Mutating an antibody Fv against ribosomal protein uL18

Target, large ribosomal subunit protein uL18 from Xanthomonas oryzae pv. oryzae: MSINKNIARLRRAKSTRSHIRDLGVARLSVLRTGQHLYAQVFTADGSKVIAAANTLQADVKDGLKNGKNSDAAVKVGKLIAERAKAAGIEKVAFDRSGYRYHGRIKALADAAREGGLQF

Starting Fv, numbered sequentially along each chain: VH: QVQLVQSGAEVKKPGSSVKVSCKASGYTFSTNAINWVRQAPGQGLEYLGIIYLRFDATNYNEKFKGRVTITADKSTSTAYMELSSLRSEDTAVYYCARSSITDGGTLLGMDVWGQGTMVTVSS VL: DVVMTQSPLSLPVTLGQPASISCRSSQSLLDDDGDDLLYWFQQRPGQSPRRLIYQASNRASGVPDRFSGSGSGTDFTLKISRVEAEDVGVYYCMQSFSTPYTFGQGTKLEIK

All structures here were modeled, and every effect on binding is a prediction rather than a measurement.

1. Together, heavy-chain Tyr52Val and Thr106Asp and light-chain Asp32Ser and Phe97Asn decreased the Fv's predicted affinity for the target. In the starting design, Tyr52 of CDR-H2 lay against target Leu31, Thr33 and Tyr38, while the other mutated residues only grazed the surface. The variant could not be placed reliably on the target. Losing the tyrosine ring was a plausible cause, but no mutation was isolated. The starting design remained the parent.

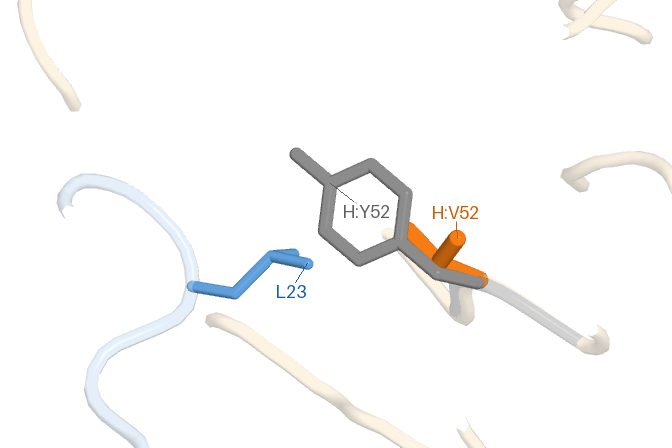
Heavy-chain Tyr52Val near target Leu23, with the old binder laid onto the new pose, the old side chain in gray, the new one in orange and the target in blue. The close-ups each come from a single predicted structure, whose polar contacts are dashed; some don't hold up in repeat predictions, and the text doesn't count them.

2. The light-chain Ser98Trp variant gave a predicted affinity gain. In CDR-L3, serine had hydrogen-bonded to target Gln35. Tryptophan rested against that glutamine instead, and neighboring light-chain Thr99 added a hydrogen bond to it. The broad indole ring probably covered more of Gln35 while leaving it a polar partner. This variant became the parent.

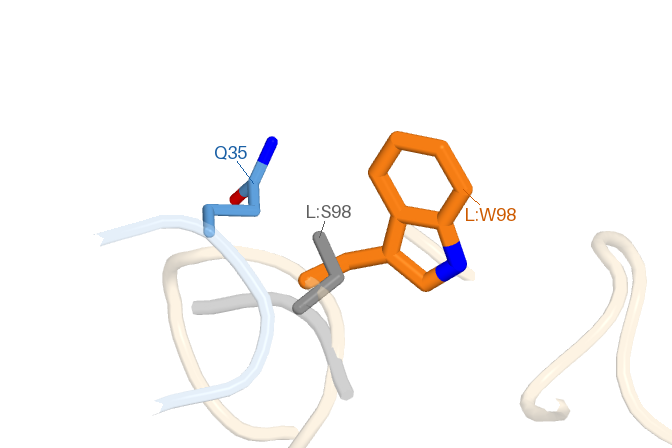
Light-chain Ser98Trp beside target Gln35.

3. With heavy-chain Thr106Ile applied, binding was predicted to be maintained. This CDR-H3 residue exchanged a hydrogen bond to target Arg32 for nonpolar contact with the same arginine. Light-chain Phe97 gained a backbone hydrogen bond to target Gln35, while CDR-H2 lost some contact with target Tyr38, Ala39 and Leu56. The changes apparently balanced, and the parent was kept.

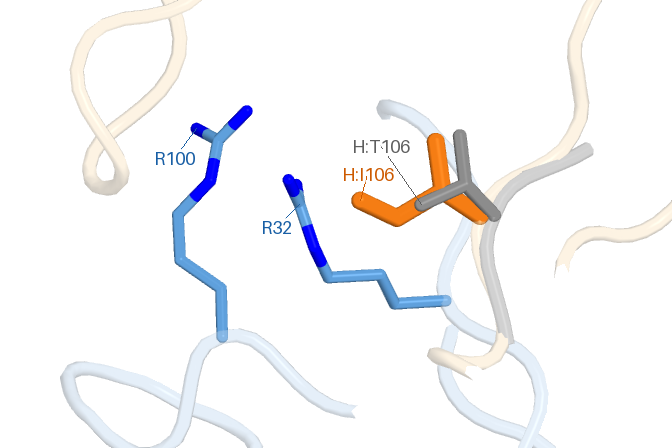
Heavy-chain Thr106Ile with target Arg32 and Arg100.

4. When heavy-chain Asn59Met was introduced into the parent, modeled binding was left essentially unchanged. The CDR-H2 asparagine had sat against target Leu56, whereas methionine only brushed target His36 and Tyr38. Elsewhere, heavy-chain Arg54 gained a hydrogen bond to target Ser29, and light-chain Asp32 lost a salt bridge to target Arg104. The longer side chain seemed to find no hydrophobic site to fill and was not retained.

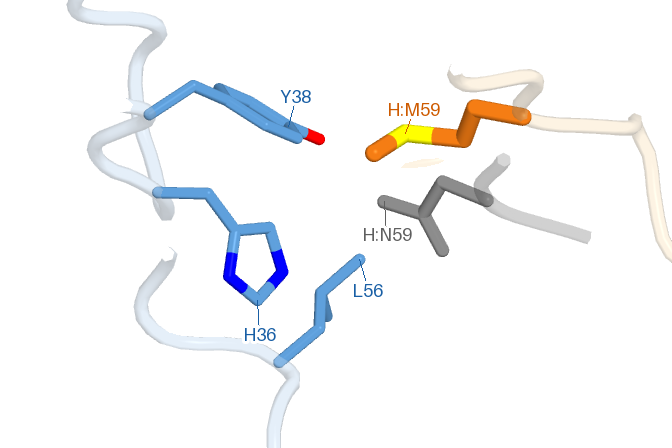
Heavy-chain Asn59Met with target His36, Tyr38 and Leu56.

5. Within the heavy chain, Phe55Val decreased predicted affinity. The CDR-H2 phenylalanine had spanned two target strands, covering Ser29, Val30 and Leu31 on one and Tyr38, Ala39 and Gln40 on the other. Valine reached only Leu31, Tyr38 and Gln40, and heavy-chain Arg54 lost its backbone hydrogen bond to Gln40. A small branched side chain was probably a poor cover for this broad patch, even with a new salt bridge from Arg54 to target Asp95. Phe55 stayed.

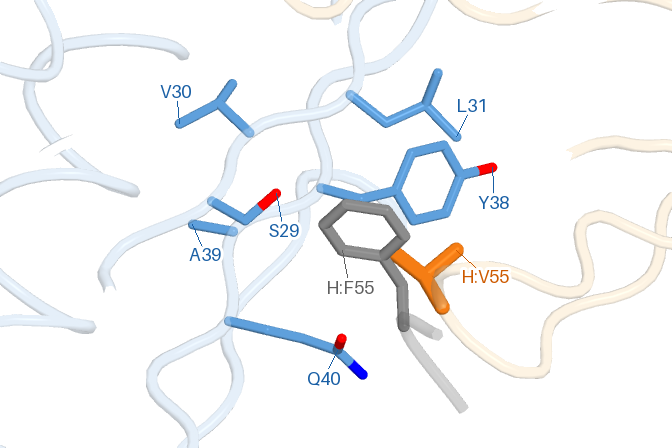
Heavy-chain Phe55Val against target Ser29 to Leu31 and Tyr38 to Gln40.

6. The heavy-chain Gly104Ala variant gave a probable loss in predicted affinity. Glycine in CDR-H3 had only skimmed target Gly98. Alanine contacted target Arg9, Gly98 and Tyr99 and made a backbone hydrogen bond to Tyr99, while light-chain Phe97 came away from target Gln35. The richer local contacts did not explain the result, and the parent was kept.

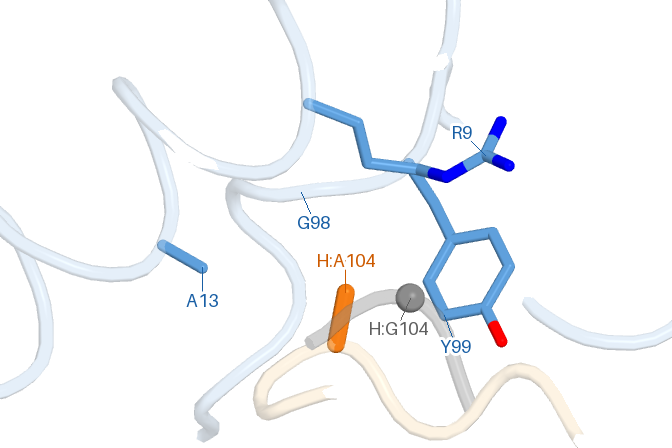
Heavy-chain Gly104Ala with target Arg9, Ala13, Gly98 and Tyr99.

7. With light-chain Asp32Glu applied, binding was expected to hold steady. The CDR-L1 aspartate already formed a salt bridge with target Arg104. Glutamate preserved it, reached target Arg32, and added hydrogen bonds to target His102 and the Arg104 backbone. However, light-chain Asp33 and Phe97 lost close contact with target Arg32 and Gln35, respectively, which may have offset the longer reach. The parent did not change.

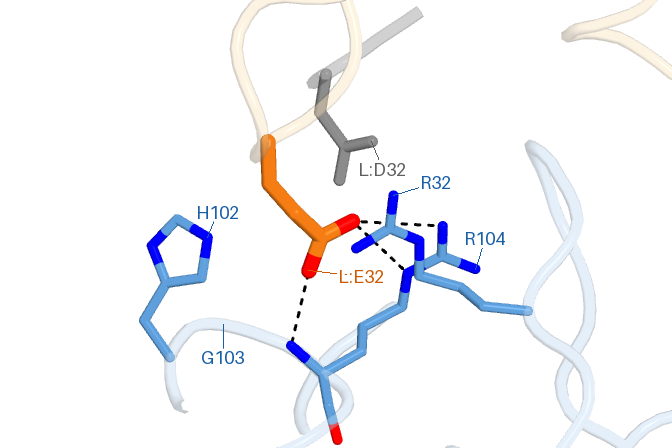
Light-chain Asp32Glu with target Arg32, His102, Gly103 and Arg104.

8. When heavy-chain Asp103Gly and Leu107Thr and light-chain Phe97Met and Trp98Ser were introduced into the parent, predicted binding was weakened. In CDR-H3, Asp103 had lacked a stable partner and glycine made only faint contact, while Thr107 lost the leucine's fit against target Thr33. In CDR-L3, Met97 kept contact with target Gly34 but not Gln35. Ser98 restored its hydrogen bond to Gln35, and light-chain Thr99 lost the one it had gained. Undoing the tryptophan likely contributed, as might a polar residue at 107, but the effects were not separated. None was carried forward.

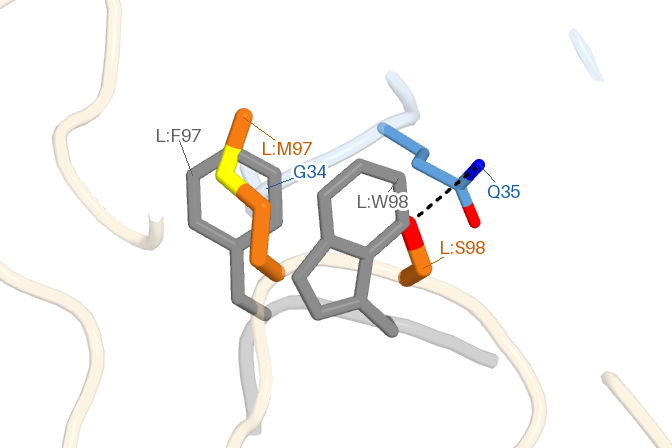
Light-chain Phe97Met and Trp98Ser with target Gly34 and Gln35.

9. Within the heavy chain, Gly105Thr lowered computed affinity. Both residues formed a main-chain hydrogen bond with the backbone of target Arg32. Heavy-chain Asn59 lost contact with target Leu56, but new contacts appeared elsewhere, so the cause was unclear. Glycine may have suited a place where CDR-H3 ran so close to a target strand, and it was retained.

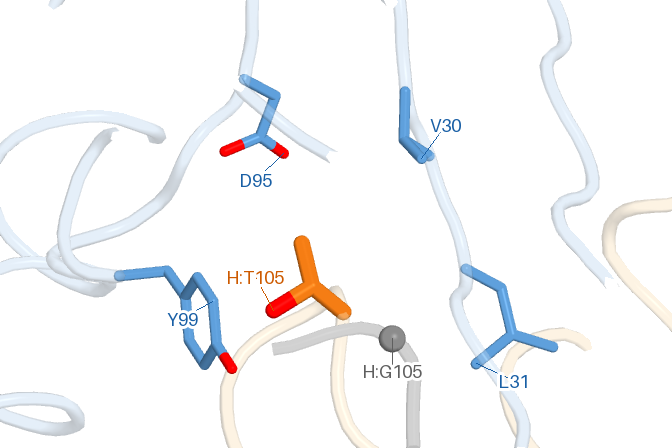
Heavy-chain Gly105Thr with target Val30, Leu31, Asp95 and Tyr99.

10. The heavy-chain Leu107Gly variant gave a large predicted affinity loss. Leucine had leaned on target Thr33, and without it the model found no dependable binding arrangement. The loss seemed out of proportion to that modest contact, suggesting that a hydrophobic side chain here also supported the shape of CDR-H3. The parent was kept.

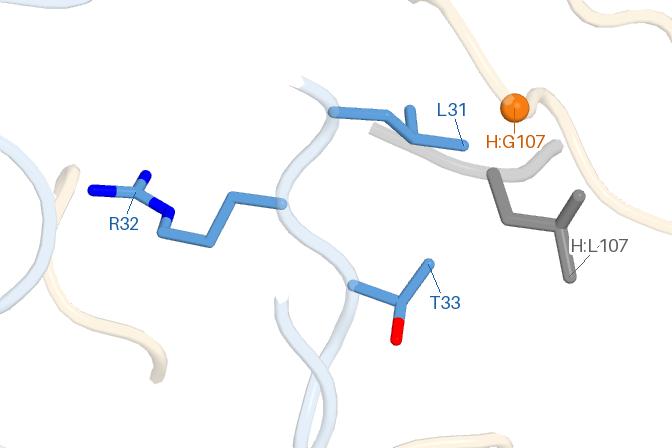
Heavy-chain Leu107Gly with target Leu31, Arg32 and Thr33.

11. With heavy-chain Asn59Tyr applied, binding was predicted to be reduced. Tyrosine met target Leu56 just as asparagine had. CDR-H3 picked up contacts with target Leu10, Lys14 and Arg17, while light-chain Phe97 lost its contact with target Gln35. The ring found no new partner, but the contacts did not clearly account for the decline. Asn59 stayed.

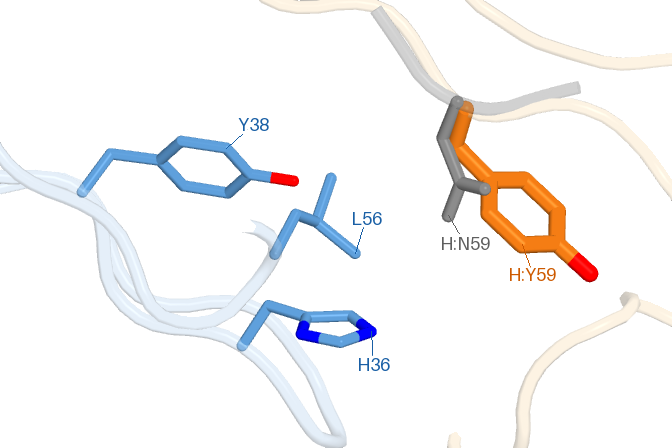
Heavy-chain Asn59Tyr with target His36, Tyr38 and Leu56.

12. When heavy-chain Phe55Ile was introduced into the parent, modeled binding was weakened. Phenylalanine had covered the strand surface around target Leu31 and Tyr38, but the isoleucine variant had no trustworthy placement from which to read contacts. Taken with the valine result, this suggested that the site needed the size or flatness of a ring as well as hydrophobicity. The mutation was dropped.

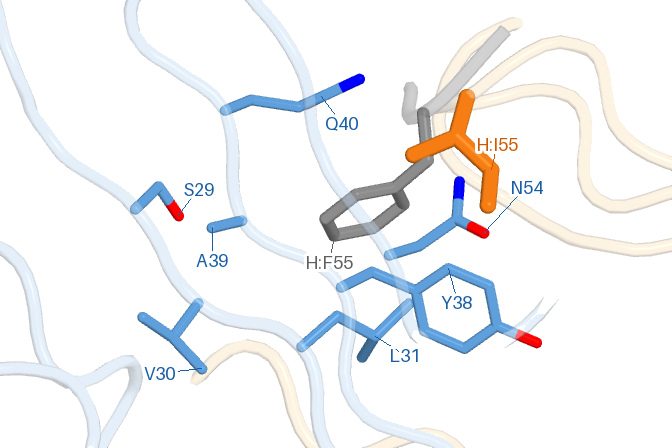
Heavy-chain Phe55Ile with target Ser29 to Leu31, Tyr38 to Gln40 and Asn54.

13. Within the light chain, Phe97Gln decreased predicted affinity. Phenylalanine had lain over target Gly34 and Gln35. Glutamine stayed on Gly34 and made a backbone hydrogen bond to Gln35, but the Fv shifted. Heavy-chain Phe55 and Ile101 lost contact with target Ala39 and Leu31, respectively, and heavy-chain Arg54 and Lys65 approached the like charges of target Arg17 and Lys61. This poorer seating probably outweighed the new bond, and the parent was kept.

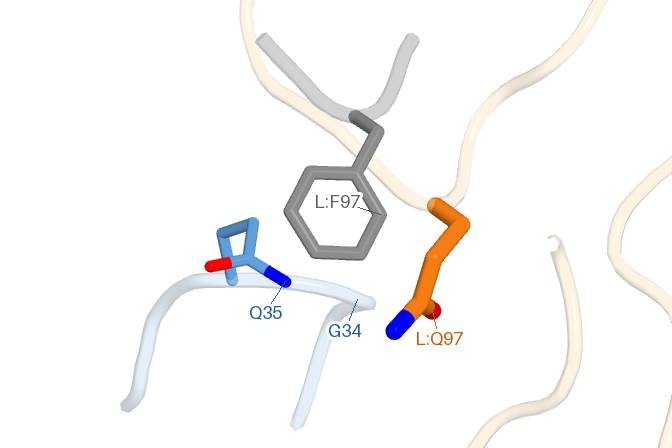
Light-chain Phe97Gln with target Gly34 and Gln35.

14. The light-chain Thr99Asp variant showed a gain in predicted affinity. The CDR-L3 threonine had directed its hydrogen bonds to target Gln35. Aspartate settled against Gln35 and hydrogen-bonded to target His36, while light-chain Phe97 traded its packing against Gln35 for a backbone hydrogen bond. The carboxylate, a good acceptor for histidine, probably helped by engaging more of this target loop. This variant, which also carried Ser98Trp, became the parent.

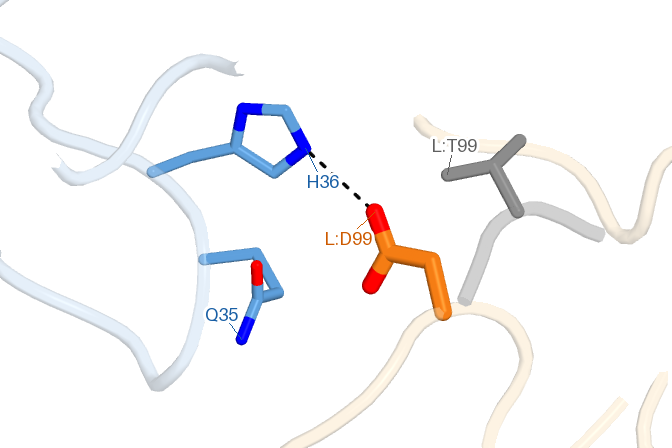
Light-chain Thr99Asp with target Gln35 and His36.

15. With light-chain Asp33Glu applied, computed binding was maintained. The CDR-L1 aspartate had formed a salt bridge with target Arg32. Glutamate bridged to both Arg32 and target Arg100 and hydrogen-bonded to target His102, but light-chain Asp31 lost its own salt bridge to Arg32. The neighboring acids seemed to redistribute their partners without net benefit, and the mutation was not retained.

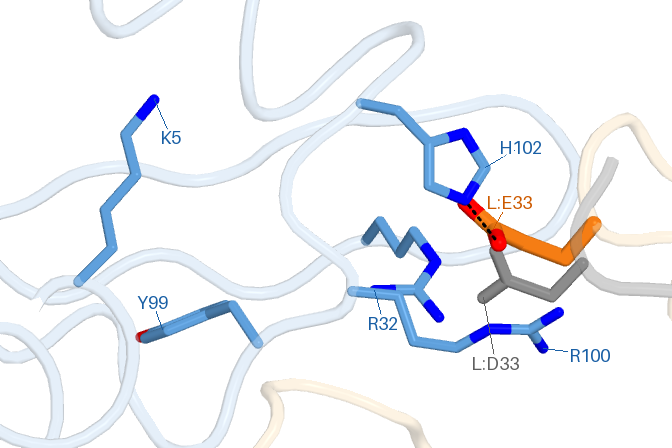
Light-chain Asp33Glu with target Lys5, Arg32, Tyr99, Arg100 and His102.

16. When heavy-chain Asp103Gly and Leu107Val and light-chain Asp32Glu and Phe97Met were introduced into the parent, predicted binding was improved. Gly103 gave up a salt bridge that aspartate had made with target Arg17 in this parent. Val107 nestled against target Leu31, which leucine had only grazed. Glu32 kept the salt bridge to target Arg104, hydrogen-bonded to its backbone and added a bridge to target Arg32. Met97 preserved the contacts with target Gly34 and Gln35 but left target Lys68. A closer hydrophobic fit and wider charge pairing may have helped, but no single mutation could be credited: Asp32Glu alone had been neutral in an earlier parent, and Asp103Gly and Phe97Met had appeared in the weaker variant 8. All four were carried forward.

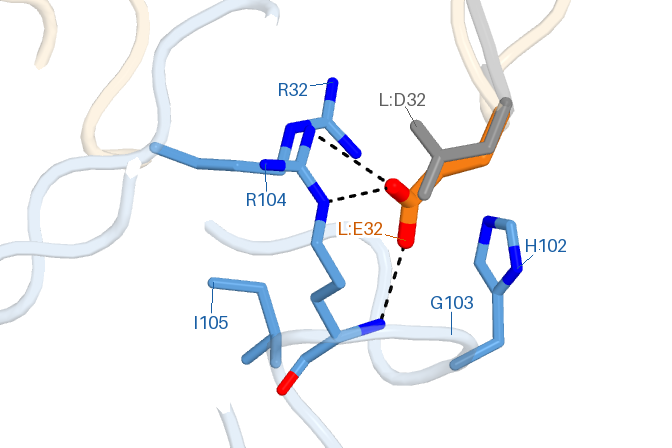
Light-chain Asp32Glu with target Arg32 and His102 to Ile105.

17. Together, heavy-chain Asp56Phe and Gly104Ile and light-chain Asp33Ile and Trp98Tyr did not appreciably alter predicted affinity. Phe56 lay against target Val49 and Ile104 against target Arg100 and Ile105, where their predecessors had made only glancing contact with the target. Ile33 replaced a salt bridge to target Arg32 and a hydrogen bond to target His102 with nonpolar contacts. Tyr98 covered target Gln35 as tryptophan had. Added hydrophobic contact may have balanced the lost polar bonds, and the parent was kept.

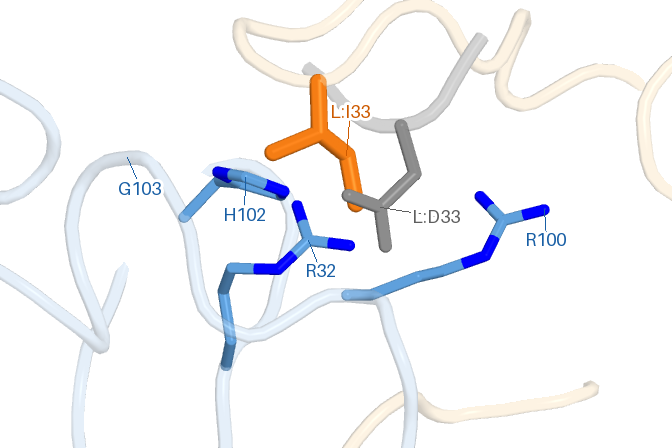
Light-chain Asp33Ile with target Arg32, Arg100, His102 and Gly103.

The best design overall was variant 16: VH: QVQLVQSGAEVKKPGSSVKVSCKASGYTFSTNAINWVRQAPGQGLEYLGIIYLRFDATNYNEKFKGRVTITADKSTSTAYMELSSLRSEDTAVYYCARSSITGGGTVLGMDVWGQGTMVTVSS VL: DVVMTQSPLSLPVTLGQPASISCRSSQSLLDEDGDDLLYWFQQRPGQSPRRLIYQASNRASGVPDRFSGSGSGTDFTLKISRVEAEDVGVYYCMQSMWDPYTFGQGTKLEIK

It carried heavy-chain Asp103Gly and Leu107Val and light-chain Asp32Glu, Phe97Met, Ser98Trp and Thr99Asp. It was predicted to bind far better than the starting Fv, although its interface was modeled with only moderate confidence.

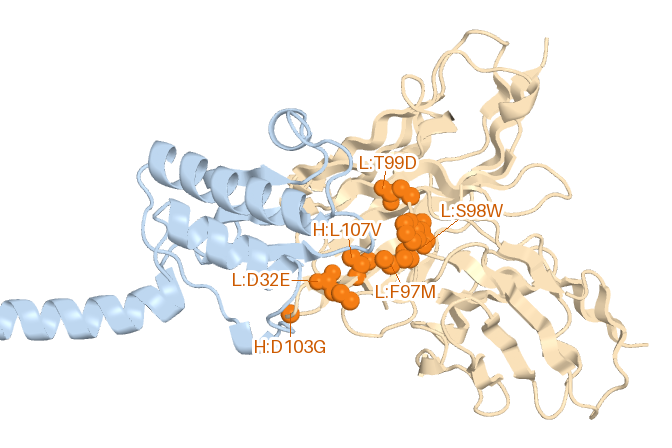
The whole final complex, with the target in pale blue, the Fv in pale orange and the side chains that differ from the start as orange spheres.

The predictions favored a binder that covered the target strands around Leu31 and Tyr38 with aromatic and aliphatic side chains. Heavy-chain Phe55 was preferred over smaller branched residues, and Tyr52, Ala57 and Ile101 of the same chain shared that surface. Heavy-chain position 107 did best with a hydrophobic residue, leucine or valine, and position 105 with glycine against the backbone of target Arg32.

On the light chain, the favored design set the acids Asp31, Glu32 and Asp33 against the target's basic patch of Arg32, Arg100 and Arg104, although lengthening Asp32 or Asp33 alone brought no predicted gain. The clearest single improvements came at the target loop from Gly34 to His36: an aromatic ring at light-chain 98 over Gln35, and an aspartate at light-chain 99 reaching His36. Beside them, position 97 was better served by a nonpolar residue than by glutamine.

The predictions argued against removing the ring at heavy-chain 55, stripping the side chain from 107, placing tyrosine at 59 or threonine at 105, and probably placing alanine at 104. Extra contacts at a mutated residue were a poor guide by themselves, since they often came with losses elsewhere in the interface.